# Nanobody designs against the bacterial protein ren

The target is the bacterial protein ren: MTGKEAIIHYLGTHNSFCAPDVAALTGATVTSINQAAAKMARAGLLVIEGKVWRTVYYRFATREEREGKMSTNLIMGAASQTGRT

The starting nanobody, numbered sequentially along its chain, is: ELQLVESGGGLVQAGGSLTVSCAASGFTSDYVLMHWSRQAPGKERELVAQILDSGSTFYADTVKGRFTISRDNAKNTLYLQMNSLKPEDTAMYYCARRDYYDGGKSYWGQGTQVTVSG

Predicted structure:
């Protein structure tokens, strides 16, 4: 199971993830999950939801966040759903 | 209009087989996770099987080796082949779709009843 597949599988039943939680559910390594999360975020599929100490939480990007990210790669200045609450 | 419509449920004897289908209409996203979930009376809804747009599949341990999820993109249809059915598989089976291109927005069908008599 790739890190990307593990993330998408986990997010089938959860709204956000951190790498340790995905590893615990799927058996994929934390390293592979972190590498995939970074790649998916650069591609505009994930956004960082927040951090708790060293642990980063991600969720799926909205269409507006993804389209803004592909266009400008900026969080700020996009329409609604820019990752701000 | 966006719709998921399940069909193919029914009564089957233990050890038997059944295929349920889910017709999707109005959906245009390529970045999709589809799944089957089920809910037995008095229990929480549980994930049965998932299929990613890559074709990768995942199964609950309780159905692994007995159930097969598949999709036909040309017909926009999701399938669940259920073999070696047990009375414990009796539940309302729901088709669902999660568009991970649009915030992971979820869509659910109305469900189809599968009843396995021992």
């Amino acid at each position: 199971m790739t890190g990307k597949e593990a993330i998408i599988h986990y997010l089938g039943t959860h709204n956000s993830f951190c790498a340790p939680d995905v590893a615990a559910l799927t058996g994929a390594t934390v390293t592979s999950i972190n590498q995939a999360a970074a790649k998916m975020a650069r591609a505009g599929l994930l956004v960082i939801e927040g951090k708790v100490w060293r642990t980063v939480y991600y969720r799926f990007a909205t269409r507006e966040e993804r389209e803004g990210k592909m266009s400008t790669n900026l969080i700020m200045g996009a329409a609604s759903q820019t990752g701000r609450t | 209009e966006l719709q998921l419509v399940e069909s193919g449920g029914g009564l089957v004897q233990a050890g038997g087989s059944l295929t349920v289908s889910c017709a999707a209409s109005g959906f245009t996203s390529d970045y999709v996770l589809m799944h089957w979930s089920r809910q037995a009376p008095g229990k929480e809804r549980e994930l049965v099987a998932q299929i990613l747009d890559s074709g990768s599949t995942f199964y609950a341990d309780t159905v692994k080796g007995r159930f097969t999820i598949s999709r036909d993109n040309a017909k926009n249809t999701l399938y669940l082949q259920m073999n070696s059915l047990k009375p414990e598989d009796t539940a309302m089976y729901y088709c669902a779709r999660r568009d991970y291109y649009d915030g992971g927005k979820s869509y659910w069908g109305q469900g189809t009843q599968v009843t396995v008599s021992g």

All structures and outcomes here come from computational prediction, and none has been measured in an experiment.

## CDR3 and its neighboring loops

Could changing the binder's glutamine 50 to threonine in CDR2 and arginine 98 to leucine in CDR3 boost binding? No, predicted binding stays about level. The starting nanobody has no reliable placement on ren. In this design Leu98 lies against the target's Phe60, a natural hydrophobic pairing, while Thr50 finds no lasting partner. The pair brings no overall gain, so the starting sequence remains the template, the best design so far and the one on which replacements are made.

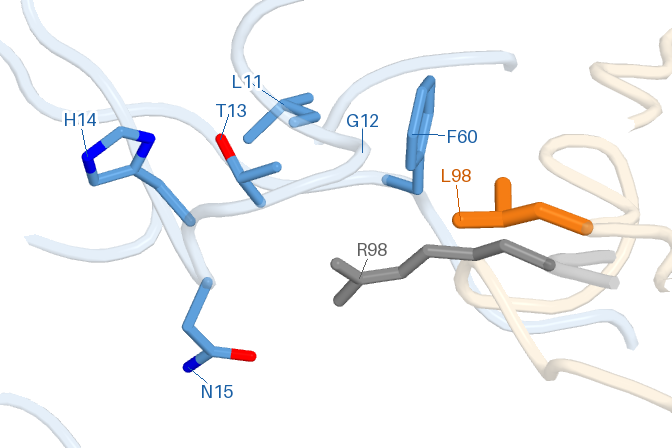
Arginine 98 to leucine, with the old side chain gray, the new one orange, and target residues including Leu11, Gly12 and Phe60 blue. The close-ups each come from a single predicted structure, whose polar contacts are dashed; a bond that most other predictions lack is treated as absent in the text.

How do tyrosine 101 to leucine and glycine 103 to arginine, both in CDR3, change affinity? They are predicted to lower it. Neither the template nor this design settles clearly on ren, so contacts cannot explain the drop. Losing an aromatic ring or putting a bulky cation in place of a flexible glycine could each be costly.

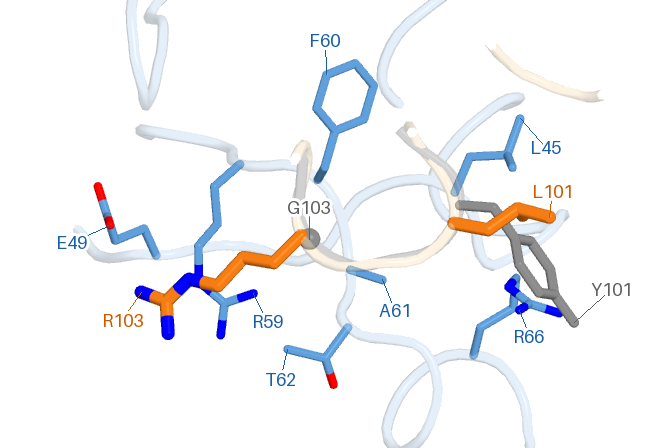
Tyrosine 101 to leucine and glycine 103 to arginine, with the target's Leu45, Phe60 and Arg66.

If we swap tyrosine 31 to aspartate in CDR1 and arginine 98 to threonine in CDR3, does the binder hold on any differently? Not really; the modelled hold is much as before. Both replacements make the binder's net charge more negative, but its position on ren stays uncertain, and the template is kept.

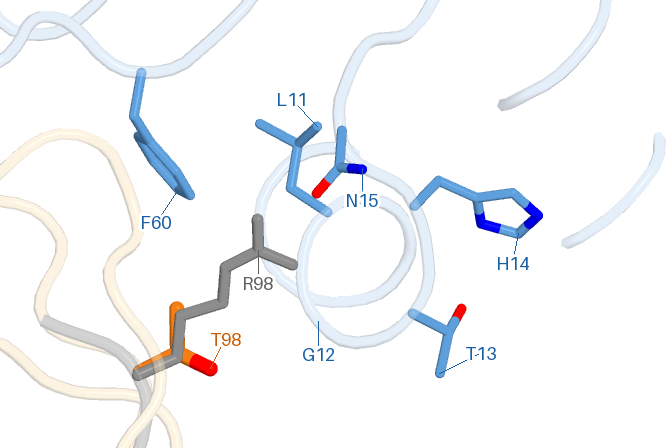
Arginine 98 to threonine, with the target's Leu11 through Asn15 and Phe60.

Would you expect phenylalanine 58 to aspartate in CDR2, with tyrosine 100 to phenylalanine in CDR3, to push affinity up or down? Down, according to the prediction. One replacement trades a hydrophobic ring for a charge, and the other removes a hydroxyl. Without a dependable picture of the complex, neither can be singled out.

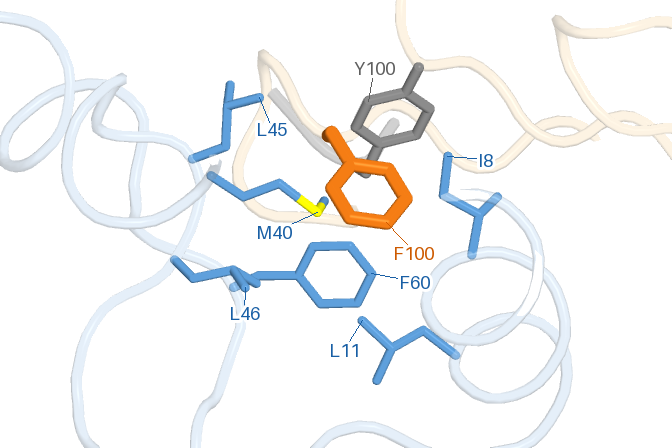
Tyrosine 100 to phenylalanine, with the target's Ile8, Leu45 and Phe60.

Would leucine 52 to phenylalanine in CDR2 and glycine 104 to leucine in CDR3 tighten or loosen the grip? They loosen the computed grip. Both add hydrophobic bulk, which generally helps only where there is room for it. Crowding or a less flexible CDR3 is plausible, though no trustworthy contacts show either.

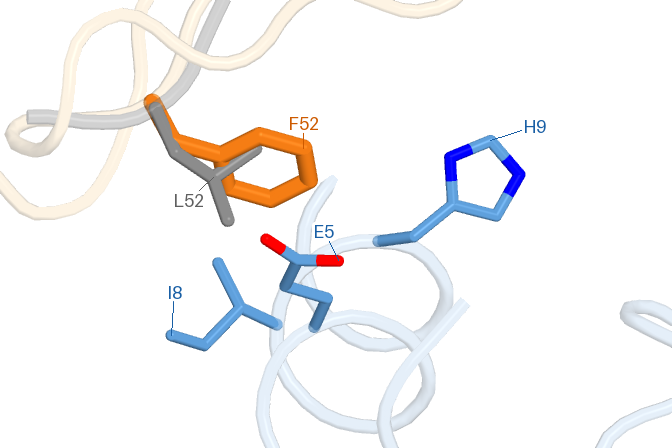
Leucine 52 to phenylalanine, with the target's Glu5, Ile8 and His9.

## CDR1 and CDR2

Could tyrosine 31 to valine in CDR1 and glutamine 50 to threonine in CDR2 strengthen binding? No, they are expected to weaken it. Both new side chains are shorter and branch close to the backbone, so they may reach less far or alter the local shape. How the binder sits remains unresolved.

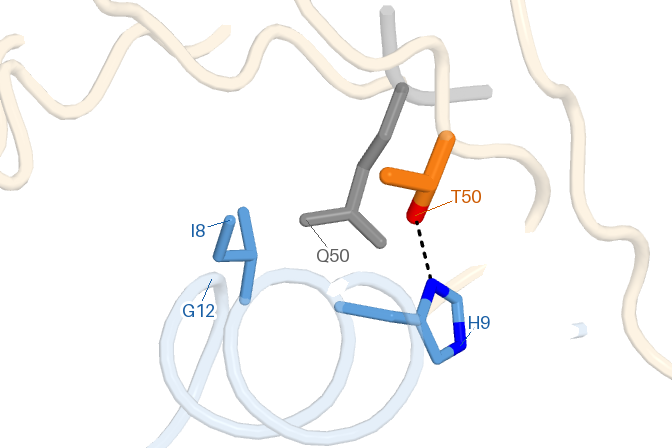
Glutamine 50 to threonine, with the target's Ile8, His9 and Gly12.

What do tyrosine 31 to glutamate and leucine 52 to arginine do to affinity? The predicted affinity falls. Two largely nonpolar side chains in CDR1 and CDR2 become charged, and charges are costly to bury without a partner. That is only a possible reason, since this design has no well-defined interface either.

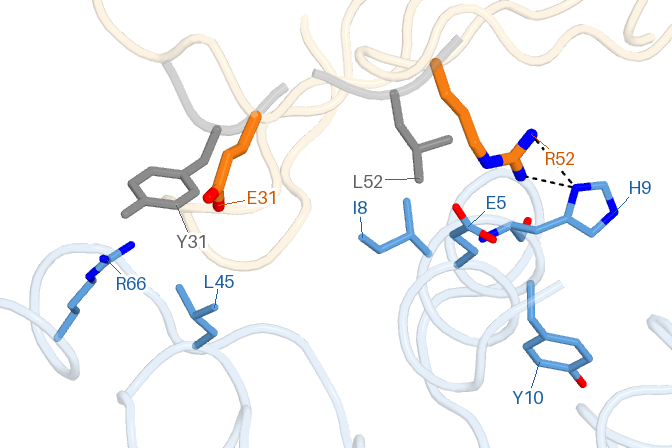
Tyrosine 31 to glutamate and leucine 52 to arginine, with the target's Glu5, Ile8, His9, Leu45 and Arg66.

## CDR3 and CDR2

If we change glutamine 50 to threonine and arginine 98 to threonine, does the hold on ren differ? Hardly; it is computed to be about the same. Shortening these two long polar side chains leaves the binder without a convincing placement, so there are no contacts to interpret. The starting sequence is still the template.

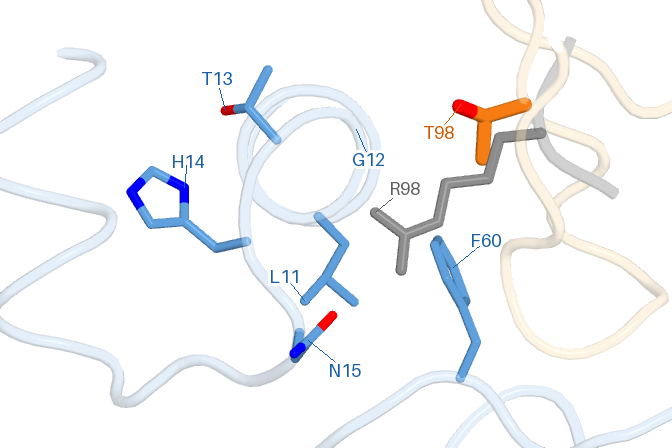
Arginine 98 to threonine, shown with target residues including Gly12, Thr13 and Phe60.

Do aspartate 102 to glutamine and glycine 103 to valine move affinity up or down? Down, in the prediction. CDR3 loses a negative charge and some backbone freedom at adjacent positions. Either might matter, but the modelled complex is too uncertain to say which.

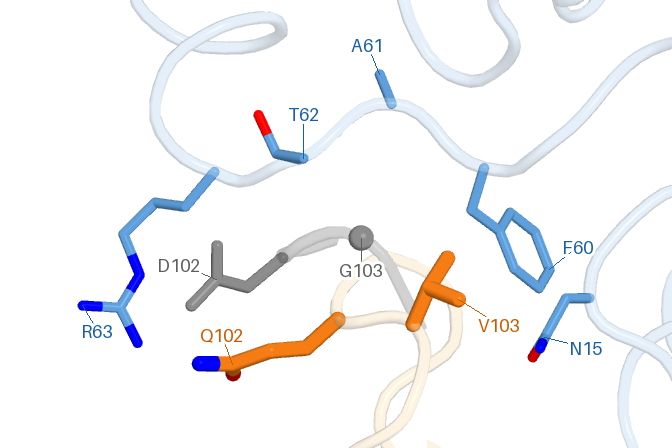
Aspartate 102 to glutamine and glycine 103 to valine, with the target's Asn15 and Phe60 through Arg63.

Would glutamine 50 to threonine with tyrosine 100 to glutamate make the grip firmer or looser? Looser, as modelled. CDR2 loses a long amide, and CDR3 exchanges a broad aromatic surface for a carboxylate that prefers water. No clear binding arrangement emerges, so the cause stays open.

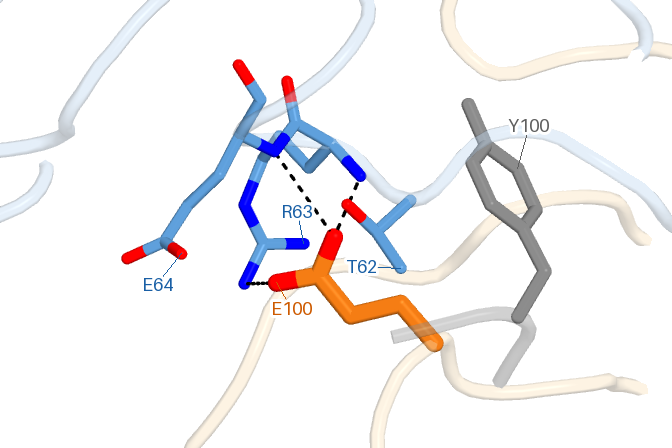
Tyrosine 100 to glutamate, with the old binder laid onto the new pose and the target's Thr62, Arg63 and Glu64.

Could threonine 57 to isoleucine in CDR2 and arginine 98 to leucine in CDR3 boost binding? Yes, predicted binding improves greatly. Leu98 rests against Phe60 on a strand of the target, where a compact hydrophobic side chain plausibly fits better than a long charged one. Ile57 makes no consistent contact with ren.

Leu98 also meets the target's Phe60 in the earlier design with glutamine 50 to threonine, which only matches the starting sequence. Perhaps Thr50 cancels a benefit there, or perhaps Ile57 helps indirectly here. The credit belongs to the pair, and both enter the template.

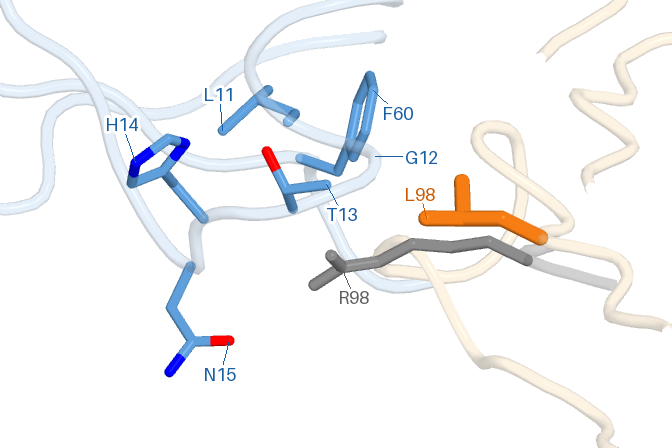
Arginine 98 to leucine, with the target's Phe60 and Leu11 through Asn15.

How does tyrosine 101 to lysine in CDR3 change affinity? It is predicted to lower it. Tyr101 lies against the target's Leu45 and Arg66, and its backbone forms a hydrogen bond to that arginine. Lys101 keeps these contacts but brings a positive charge close to the positive Arg66. Repulsion is a likely cause, perhaps along with the loss of the ring, and the template keeps Tyr101.

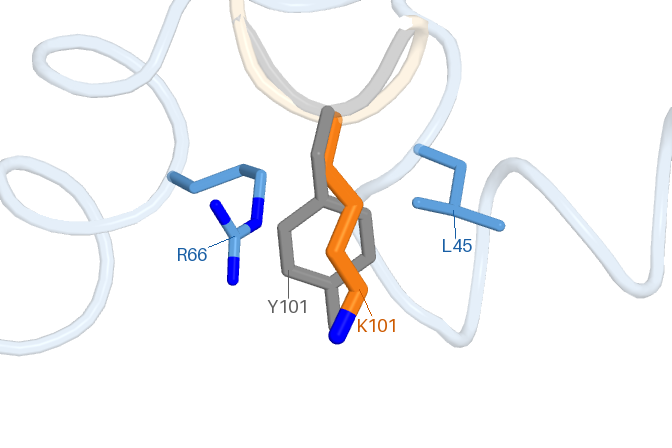
Tyrosine 101 to lysine, with the target's Leu45 and Arg66.

## CDR1

If we swap valine 32 to tyrosine in CDR1, does the binder hold on any differently? Yes, it is expected to hold on better. Neither side chain has a steady contact with ren, but others shift. The binder's Leu33 now meets the target's Gly12, while its Leu52 presses on the target's His9 and its Ser56 forms a hydrogen bond to that histidine. The binder's Phe58 loses contact with the target's Met1. The larger ring may act indirectly, seating CDR1 and CDR2 better against the target's first helix. Tyr32 joins the template.

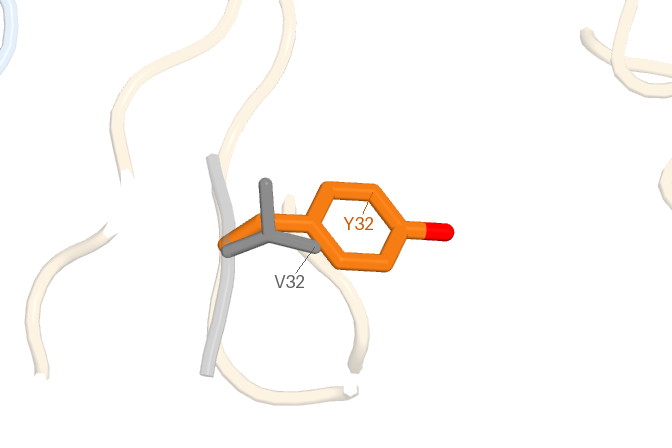
Valine 32 to tyrosine, with no target residue near enough to be drawn.

## CDR2 and CDR3 at the target's helices

Would you expect isoleucine 57 to leucine in CDR2 and aspartate 102 to glutamate in CDR3 to push affinity up or down? Up, according to the prediction. Either residue at position 57 only grazes the target's Met1 and His9. Asp102 forms a salt bridge with the target's Arg63, lies against it and makes a hydrogen bond to its backbone. Glu102 keeps only the salt bridge, and a backbone hydrogen bond between the binder's Gly103 and the target's Ala61 also disappears.

These losses do not explain the gain. The longer glutamate might reach its partner with less strain, but neither replacement is tested alone. Both pass into the template.

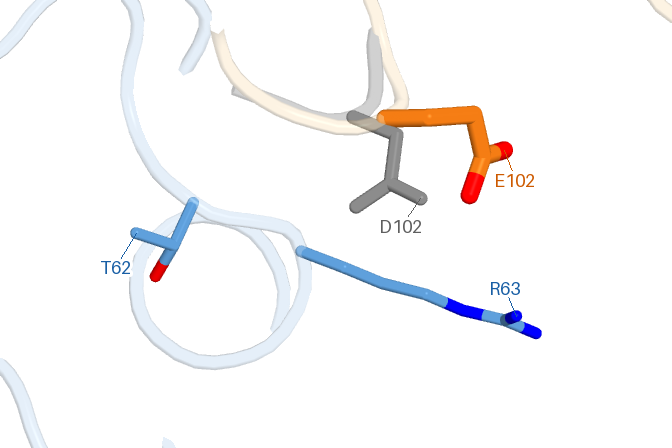
Aspartate 102 to glutamate, with the target's Thr62 and Arg63.

Would glutamine 50 to threonine and tyrosine 100 to glutamate tighten or loosen this template's grip? They loosen the predicted grip severely. In the template, Gln50 lies against the target's His9 and forms hydrogen bonds to its side chain and backbone, while Tyr100 covers the target's Ile8, Leu45 and Phe60. With both replaced, the binder can no longer be placed reliably. Threonine may be too short for those bonds, and glutamate is probably ill suited to the hydrophobic patch. The same pair also sets back the starting sequence, and neither replacement is kept.

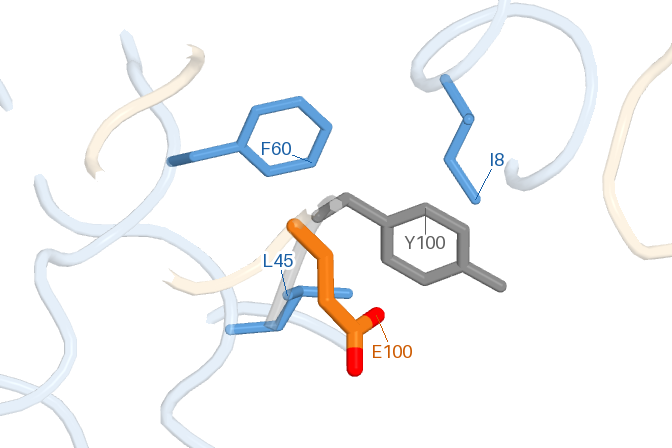
Tyrosine 100 to glutamate, with the variant laid onto the earlier design's pose and the target's Ile8, Leu45 and Phe60.

Could serine 54 to tyrosine in CDR2 and tyrosine 101 to phenylalanine in CDR3 strengthen binding? No, computed binding is far weaker. The template's Ser54 forms a hydrogen bond to the target's Glu5, and its Tyr101 sits against the target's Leu45 and Arg66. The new design has no settled position on ren. A large ring may not fit where serine does, or the hydroxyl of Tyr101 may matter; the two effects cannot be separated. The template is unchanged.

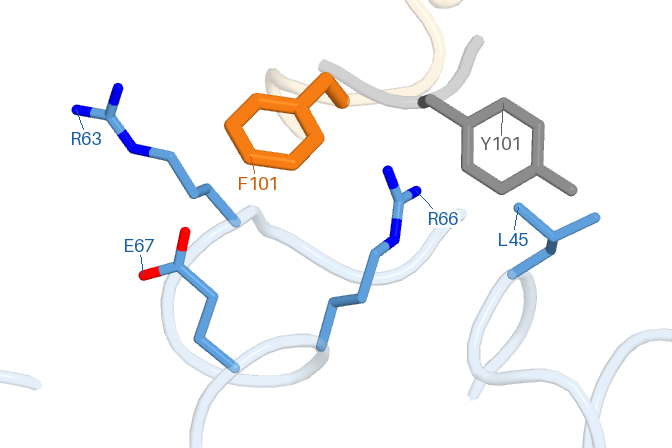
Tyrosine 101 to phenylalanine, with the target's Leu45, Arg63, Arg66 and Glu67.

How does tyrosine 100 to phenylalanine, on its own, change affinity? It lowers predicted affinity sharply. Phenylalanine retains the ring that meets the target's Ile8, Leu45 and Phe60, yet the binder loses its well-defined placement. The contacts do not account for this, since Tyr100 shows no hydrogen bond to ren. Its hydroxyl may help to orient the ring or support the shape of CDR3. The template keeps Tyr100.

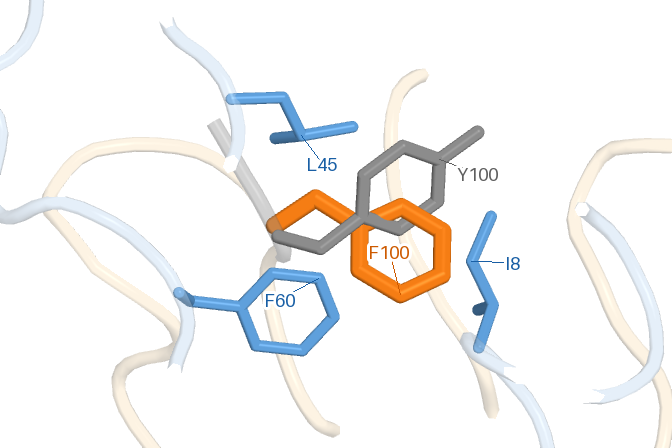
Tyrosine 100 to phenylalanine, with the variant laid onto the earlier design's pose and the target's Ile8, Leu45 and Phe60.

## The whole interface

The best design overall carries valine 32 to tyrosine, threonine 57 to leucine, arginine 98 to leucine and aspartate 102 to glutamate. Its interface is modelled with confidence, and it is predicted to bind far better than the starting nanobody.

Its sequence is: ELQLVESGGGLVQAGGSLTVSCAASGFTSDYYLMHWSRQAPGKERELVAQILDSGSLFYADTVKGRFTISRDNAKNTLYLQMNSLKPEDTAMYYCARLDYYEGGKSYWGQGTQVTVSG

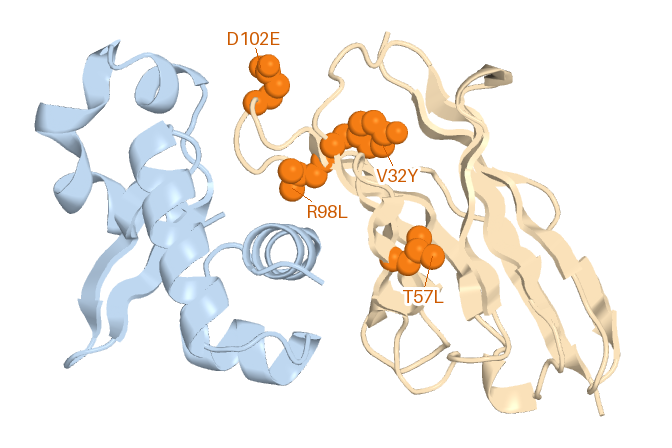
The whole final complex, with the target pale blue, the binder pale orange and the side chains that differ from the start as orange spheres.

Along ren's first helix, the predictions favor hydrophobic packing mixed with neutral hydrogen bonding groups. The binder's Leu33, Leu47 and Leu52 together cover the target's Glu5, Ile8, His9, Gly12 and Thr13, and its Phe58 meets the target's His9 and Leu25. The binder's Gln50 and Ser56 form hydrogen bonds to that histidine, and its small Ser54 forms one to the target's Glu5.

In CDR3, they favor a hydrophobic Leu98 against the target's Phe60, Tyr100 on the target's Ile8, Leu45 and Phe60, Tyr101 beside the target's Leu45 and Arg66, and an acidic residue at 102 paired with the target's Arg63. They also favor the binder's Tyr32, which seems to help without a steady contact of its own.

The predictions argue against a positive charge at binder position 101 and against removing even the hydroxyl from Tyr100. On the less direct evidence of paired replacements, they also discourage a charge at 100, a shorter side chain at 50, a bulky one at 54, and larger residues in place of the binder's Gly103 and Gly104.